# Nanobody mutations against an EthD domain-containing protein

Target, an EthD domain-containing protein: MEPRHCLLLKAVVDDSDDASLLAGLTGLRQILTAPFAEFTVYRGLQTPDMYAYAVLEGAAYPADLDLRRFDAMARQLPVFATSAPAIDRLESVFTATGASASVSAGFRYIVETDAADGWEEEIFRWYNAEHMPALAAVPGCVRAQRFLNRGGEPRSHACYDLTDPNIPQTTAWLAVRRTAWSDRVRPQFRNTRRTMFRFLQVSSGH

Starting nanobody, numbered sequentially along the chain: EVQLVESGGGVVQPGGSLRLSCVASRITVIQQDIAWYRQTPGNQRDWLATIEFLGLTGYADSVKGRFTVSRDNAKNTVYLQMNSLRPEDTALYYCRDPDNNYWGQGTLVTVSS

Predicted starting complex, target first:
């Protein structure tokens, strides 16, 4: 399977309703000028965060993206006037079909983290070999997917598409974390953020 | 960098109560798991309670039923309510952000007549 690259658009969108946000994102897609297959928008369940994933059709990140010009143009849109979205480049490095893959996911749980010096390779092996396959097998997980953030931070961007926002509190989910390998690597996480998102929209590119 | 500042320690008689506070900065408590530990001289820090980012709580057997962890998201603060205190609860109490491996400076609780 060919790896999928995305642009991740991140913004704080405090007071906008969903319709205003989605209208603003239509304008942003035109500014990006990248050919993408899919554009998926998420909004924080308890935080004012917006994450949007522009899945690229090819393996290449757009070479001509001018972040300063993007910031200026994005601020012309009312929803982003205070703060334009930051853009990160994400490279897919893990995907697993979840135990509930036949059902639509209404939520995305995201863990973003760096690693302590010297621990990146082992944390990434642990994610791909033990942790994410086991979490994908928990009822209510539709898909587990992890990206590397190329040129941005945090470096690891783990995503779990879920049927219910409370799944990470279930006994089955918590039990996955209780391994000797987890006990060794989790203390080496740095700059970690955990965010529950609700799904808003997916649309095709072009 | 992450900062966690504990307060609310003091001297209390057996059977008494205290509420400890852990004020966080440079992180948001609703995006982190935050835990309470305690330490007596010459011993390892013992885990007491955790509040997870979605609000699920867990407790060590030694304090279950007596201690309650909670948070106030608007104040970016995690609390440890300690009831029915015993002399063996005398310790230095820390809050911790395990995902960032960051510890507060601690607050002293003394339970004595």
């Amino acid at each position: 399977m060919e790896p999928r690259h995305c642009l991740l658009l991140k913004a704080v969108v405090d007071d906008s309703d969903d319709a205003s946000l989605l209208a603003g994102l239509t304008g942003l897609r035109q500014i990006l000028t990248a050919p993408f297959a899919e554009f998926t928008v998420y909004r924080g369940l308890q935080t004012p965060d917006m994450y949007a994933y522009a899945v690229l059709e090819g393996a290449a990140y757009p070479a001509d993206l001018d972040l300063r010009r993007f910031d200026a143009m994005a601020r012309q849109l009312p929803v982003f006037a205070t703060s334009a979205p930051a853009i990160d480049r994400l490279e897919s490095v893990f995907t697993a079909t979840g135990a509930s893959a036949s059902v639509s996911a209404g939520f995305r749980y995201i863990v973003e983290t760096d690693a302590a010096d010297g621990w990146e390779e082992e944390i990434f092996r642990w994610y791909n070999a033990e942790h994410m396959p086991a979490l994908a097998a928990v009822p209510g997980c539709v898909r587990a997917q992890r990206f590397l953030n190329r040129g941005g931070e945090p470096r690891s961007h783990a995503c779990y598409d879920l049927t219910d926002p409370n799944i990470p509190q279930t006994t089955a989910w918590l039990a996955v974390r209780r391994t000797a390998w987890s006990d060794r690597v989790r203390p080496q996480f740095r700059n970690t953020r955990r965010t529950m998102f609700r799904f808003l929209q997916v649309s095709s590119g072009h | 960098e992450v900062q966690l500042v504990e307060s609310g320690g003091g001297v209390v008689q057996p059977g008494g109560s205290l509420r400890l506070s852990c004020v966080a900065s440079r992180i948001t408590v609703i995006q982190q798991d935050i835990a309470w530990y305690r330490q007596t001289p010459g011993n390892q820090r013992d885990w007491l309670a955790t509040i997870e980012f979605l609000g699920l709580t867990g407790y060590a057997d030694s304090v279950k039923g007596r201690f309650t962890v909670s948070r106030d998201n608007a104040k970016n603060t995690v609390y440890l309510q300690m009831n029915s205190l015993r002399p063996e609860d005398t310790a230095l109490y820390y809050c911790r952000d395990p995902d960032n491996n960051y510890w507060g400076q601690g607050t002293l609780v003394t339970v004595s007549s």

All structures and mutation effects are inferred from computational predictions rather than measured.

## L54H/D99I

Relative to the starting nanobody, the initial reference, L54H/D99I is predicted to destabilize the complex severely. In CDR2, L54 rests against target P168, Q169 and M196, while D99 in CDR3 forms salt bridges with target R186 and R194. The candidate has no reliable docking geometry, plausibly because histidine makes a hydrophobic contact more polar and isoleucine cannot pair with arginine.

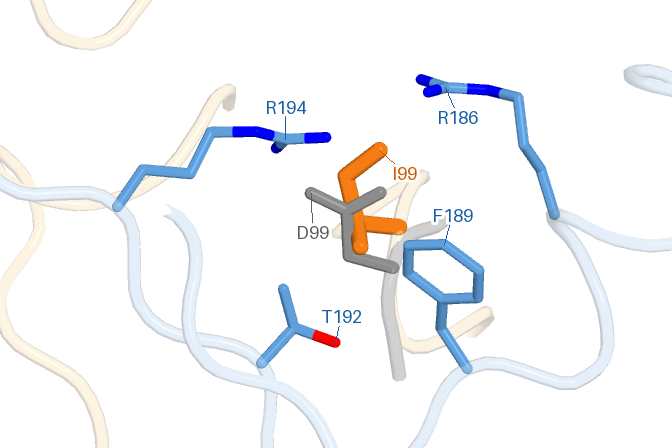
D99I near target R186, T192 and R194, with the old side chain gray, the new one orange and target residues blue. Each close-up shows one of several predicted models, with close polar atoms joined by dashes; only those that persist from model to model count as bonds in the text.

## I30A/F53D

I30A/F53D is predicted to stabilize the complex and becomes the reference. In CDR1, I30 only grazes target Q46, T47 and R194, and alanine keeps a marginal contact with R194. In CDR2, F53 lies against target Y109 and R194; aspartate stays against R194 and hydrogen-bonds to Y109. An acid may suit this basic neighborhood, although neither mutation is tested alone.

Elsewhere, binder Q31 gains a hydrogen bond to target D49, binder L54 reaches target Y109, and binder D33 switches its salt bridge from target R177 to R194. Binder L56 loses its packing and backbone hydrogen bond with target Q169.

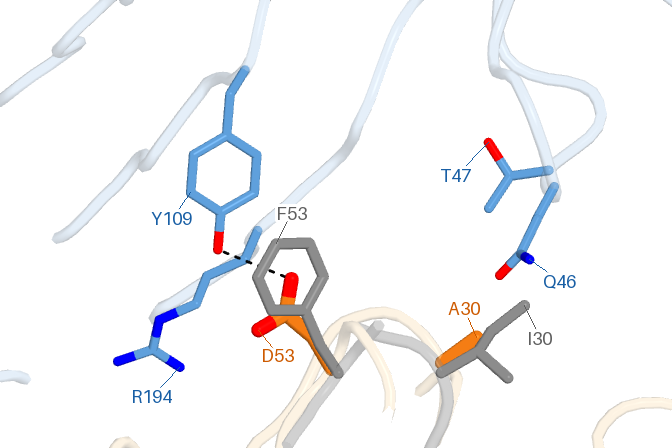
I30A/F53D with target Q46, T47, Y109 and R194.

## Q31L/L56A

The Q31L/L56A candidate is predicted to be highly damaging. Binder Q31 hydrogen-bonds to target D49 and T195 and pairs backbones with R194, while binder L56 leans on target L174. Leucine cannot form side-chain hydrogen bonds and alanine offers less hydrophobic surface, so either loss could explain why no dependable pose emerges.

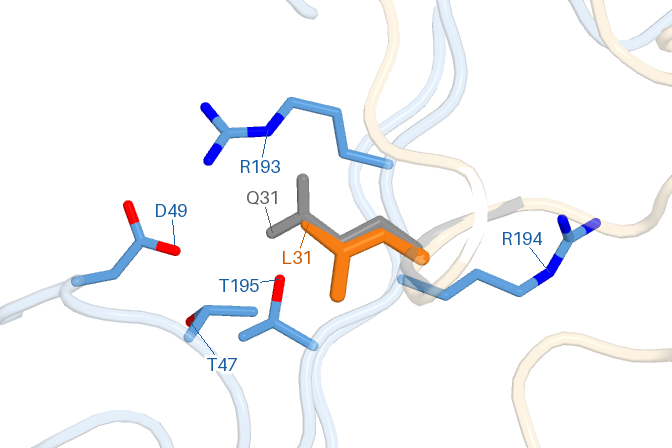
Q31L overlaid on the reference pose, near target D49, R194 and T195.

## L56G/P98Y

Strong destabilization is predicted for L56G/P98Y. Glycine removes the binder side chain that meets target L174, and tyrosine replaces a CDR3 proline that only brushes target F189. Both mutations could loosen their loops, but the candidate's placement is too uncertain for contacts to establish a cause.

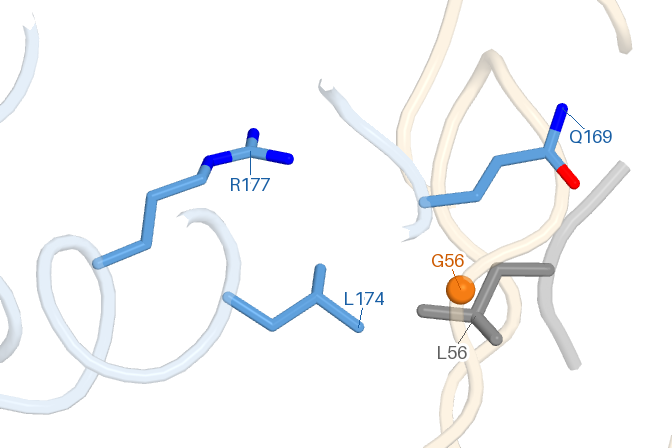
L56G with target Q169, L174 and R177.

## L54N/D99P

Together, L54N and D99P are predicted to be very damaging. In the reference, binder L54 sits among target Y109, P168, Q169 and M196. Binder D99 pairs its charge with target R194 and its backbone with that of target N191. The candidate is not reliably docked: asparagine may be too polar for the leucine site, and proline lacks both the charge and a backbone NH.

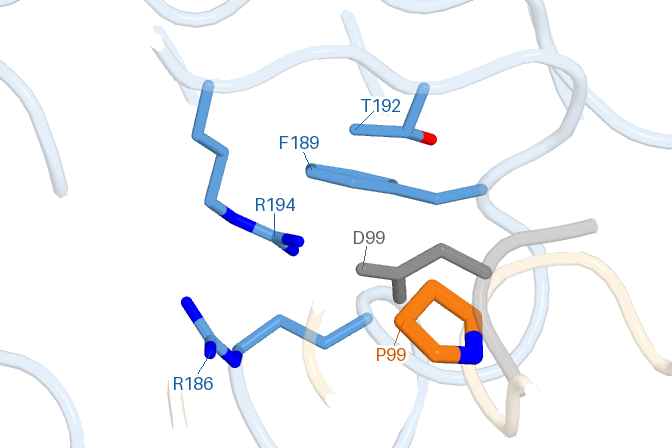
D99P overlaid on the reference pose, near target F189, T192 and R194.

## Q31S/N100H

Q31S/N100H is predicted to destabilize the complex greatly. Serine is polar but may be too short to reproduce the hydrogen bonds from binder Q31 to target D49 and T195. In CDR3, N100 hydrogen-bonds to the target backbone at N191 and T192, a geometry that a histidine ring may not match. Without a trustworthy pose, the effects remain unresolved.

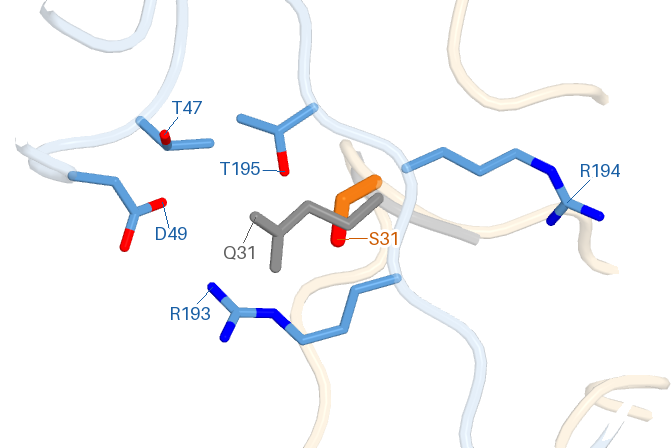
Q31S overlaid on the reference pose, near target T47, D49 and T195.

## Q32Y/D99F

For Q32Y/D99F, the prediction is severe destabilization. Binder Q32 hydrogen-bonds to the backbone of target T192, a residue that binder D99 also touches. Aromatic rings could crowd this polar junction, and phenylalanine cannot keep the salt bridge to target R194. The candidate's own contacts cannot be assigned.

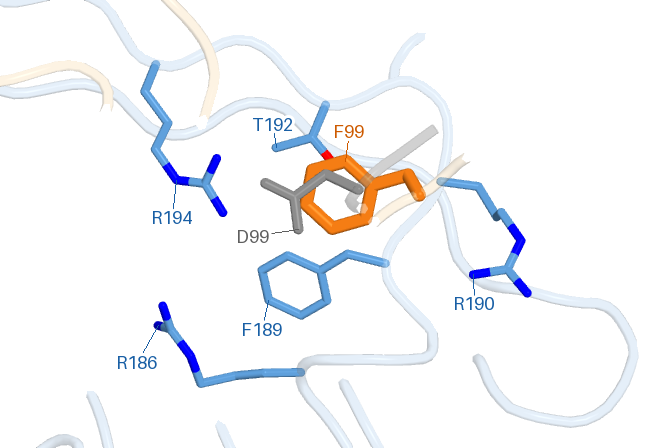
D99F overlaid on the reference pose, near target F189, T192 and R194.

## L54N/D99N

The pair L54N/D99N is predicted to be highly damaging, leaving no well-defined complex. Asparagine preserves the approximate shape of binder D99 but removes the charge that pairs with target R194. This fits a need for an acid, although L54N may independently disrupt packing against target P168 and M196.

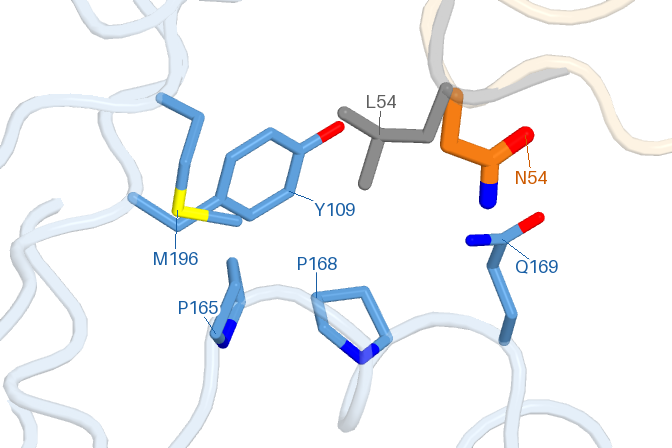
L54N overlaid on the reference pose, near target Y109, P168 and M196.

## L56W/D99H

L56W/D99H is predicted to destabilize the complex sharply. Tryptophan is much bulkier than the leucine beside target L174, and histidine offers no negative charge to target R194. Crowding and lost charge pairing are both possible, but the nanobody is not placed well enough to distinguish them.

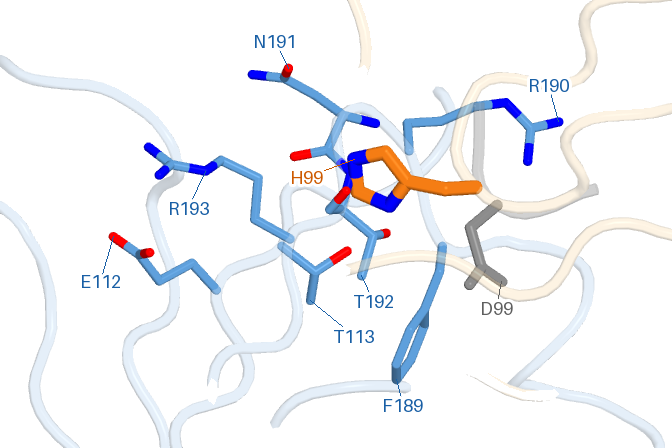
D99H overlaid on the reference pose, near target F189, N191 and T192.

## D53K/D99S

A large destabilization is predicted with D53K/D99S. Binder D53 and D99 both contact target R194, and D53 also hydrogen-bonds to target Y109. Lysine would bring a positive charge beside the arginine just as serine removes a negative one, which may explain the lack of a credible binding mode.

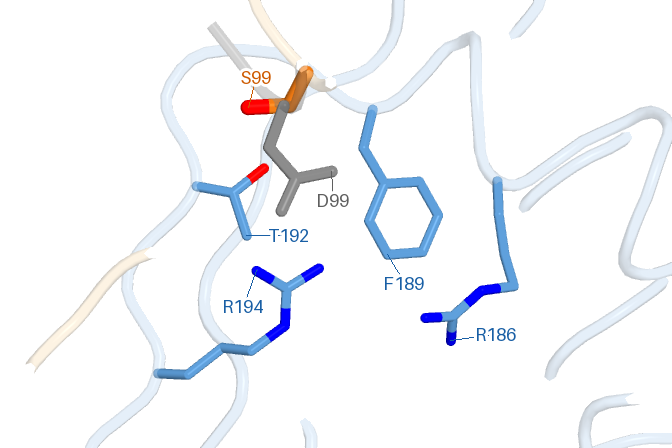
D99S overlaid on the reference pose, near target R186, T192 and R194.

## D33E/D99E

The D33E/D99E candidate is predicted to be advantageous and becomes the reference, retaining I30A/F53D. In CDR1, D33 forms a salt bridge only with target R194, whereas E33 also engages target R177 and R186. Binder E99 keeps the salt bridge to target R194 and the backbone pairing with N191, and adds packing against F189 and backbone hydrogen bonds with T192.

Glutamate carries the same charge as aspartate on a side chain one methylene longer. The extra reach probably suits this group of arginines, although the gain cannot be assigned to either mutation alone.

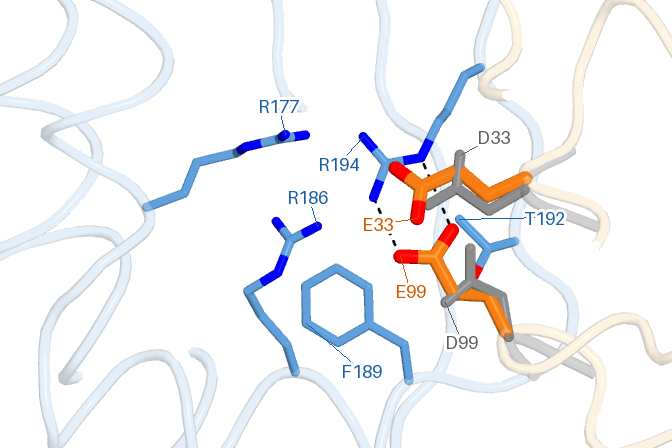
D33E/D99E with target R177, R186, F189, T192 and R194.

## G55E/E99Q

G55E/E99Q is predicted to be severely damaging, with no reliable pose. Glutamine matches the length of binder E99 but cannot form its salt bridge with target R194. Binder G55 makes only glancing contact with target Q169, yet replacing a glycine could strain the CDR2 loop, so charge loss is not the only possible cause.

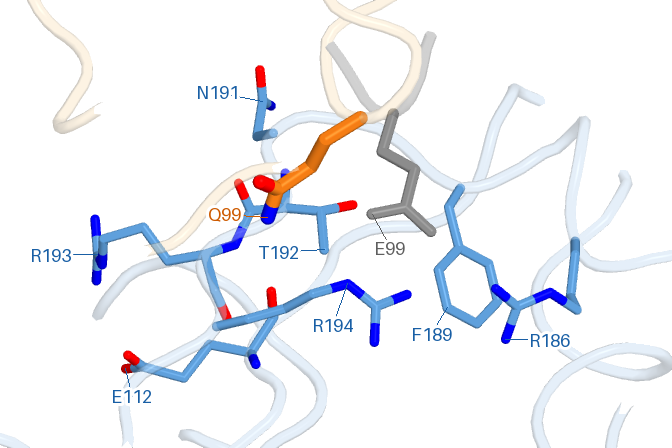
E99Q overlaid on the reference pose, near target F189, T192 and R194.

## D53Y/L54Y

Introducing D53Y/L54Y is predicted to destabilize the complex strongly. Both binder residues lie against target Y109, with D53 also meeting R194 and L54 meeting P168, Q169 and M196. The starting design accommodates a ring at position 53, so the ill-defined docking here may reflect bulk at position 54 or crowding between adjacent tyrosines.

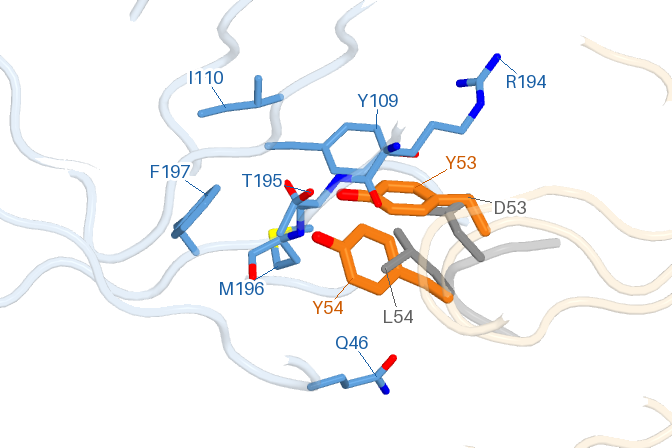
D53Y/L54Y overlaid on the reference pose, near target Y109, R194 and M196.

## L54W/N100Y

L54W/N100Y is predicted to be very damaging. Tryptophan is hydrophobic but may not fit where binder L54 meets target Y109 and M196. Tyrosine, in turn, is unlikely to reproduce the hydrogen bonds from binder N100 to the backbone of target N191 and T192. No dependable structure is available to check either explanation.

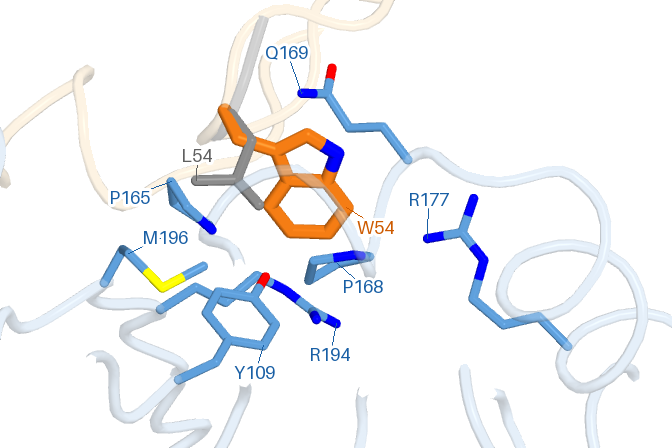
L54W overlaid on the reference pose, near target Y109, P168 and M196.

## D53F/E99D

D53F/E99D, which restores two starting residues, is predicted to destabilize the complex, though a defined pose remains. Binder F53 still rests on target Y109 and R194 but lacks the hydrogen bond to Y109. Binder D99 keeps the salt bridge to target R194 and a backbone hydrogen bond to T192, while losing contact with F189 and the backbone-to-backbone pairing with N191 and T192.

Binder L54 and L56 also lose their packing against target Y109 and L174, respectively. These losses suggest that D53 and E99, as a pair, help seat both CDR2 and CDR3.

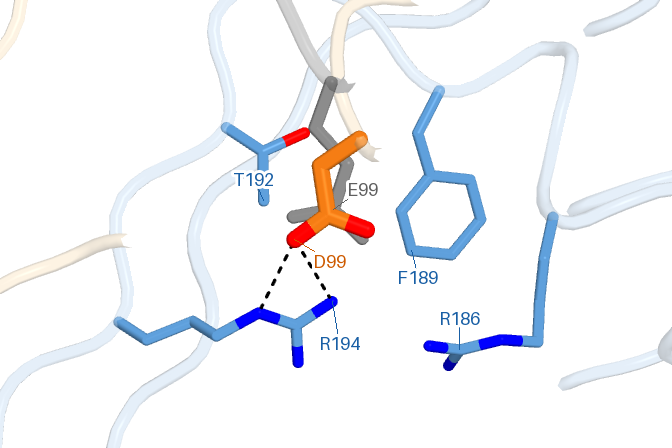
E99D with target R186, F189, T192 and R194.

## Q32D/E99D

Severe destabilization is predicted for Q32D/E99D, which cannot be docked with confidence. Binder Q32 hydrogen-bonds to the backbone of target T192, and aspartate is shorter and lacks the amide donor. Because E99D is compatible with a defined pose in the preceding candidate, Q32D or the combination is the likelier cause. Extra negative charge does not appear sufficient in itself.

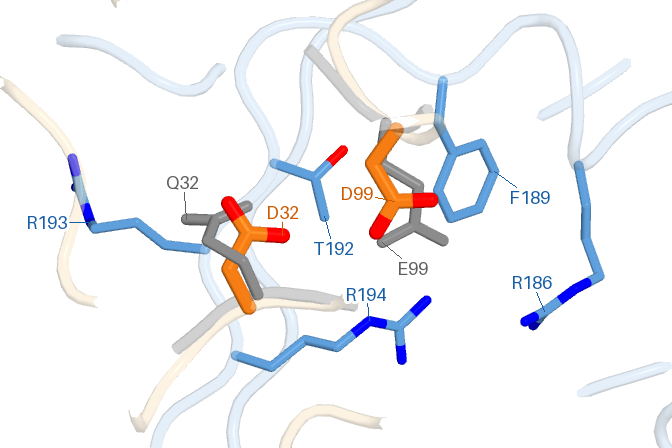
Q32D/E99D overlaid on the reference pose, near target T192, R193 and R194.

## I30A/D33E/F53D/D99E

The best design overall carries I30A/D33E/F53D/D99E. These mutations are predicted to stabilize the complex relative to the start, and the interface is modelled with moderate confidence.

Final nanobody: EVQLVESGGGVVQPGGSLRLSCVASRITVAQQEIAWYRQTPGNQRDWLATIEDLGLTGYADSVKGRFTVSRDNAKNTVYLQMNSLRPEDTALYYCRDPENNYWGQGTLVTVSS

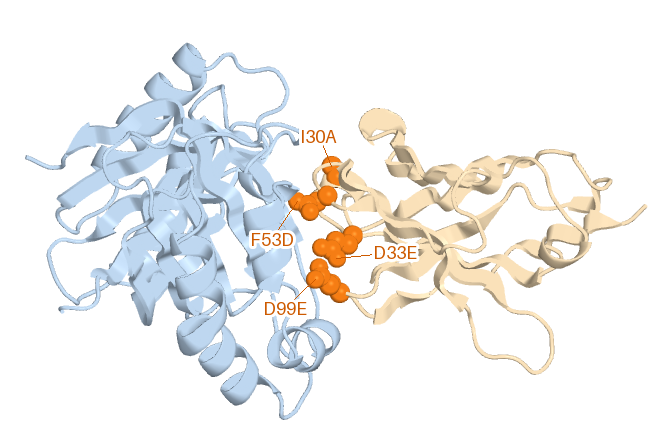
The final complex, with the target pale blue, the binder pale orange and side chains that differ from the start as orange spheres.

The predictions favor a binder that presents acids to target R177, R186 and R194: glutamates at positions 33 and 99, alongside the unvaried E52, which pairs with R177. Aspartate at binder position 53 lies against target R194 and hydrogen-bonds to Y109. The amides Q31, Q32 and N100 appear worth keeping for their hydrogen bonds along the target's N191–T195 segment. Medium-sized hydrophobic side chains complete the modelled interface, with binder L54 against target Y109, P168, Q169 and M196, and binder L56 against target L174.

The predictions disfavor candidates that remove the acid at binder position 99, replace those amides, put lysine at 53, make 54 polar or aromatic, or greatly change the size of 56. Since every candidate carries paired mutations, these preferences are firmer for the combinations than for any single position.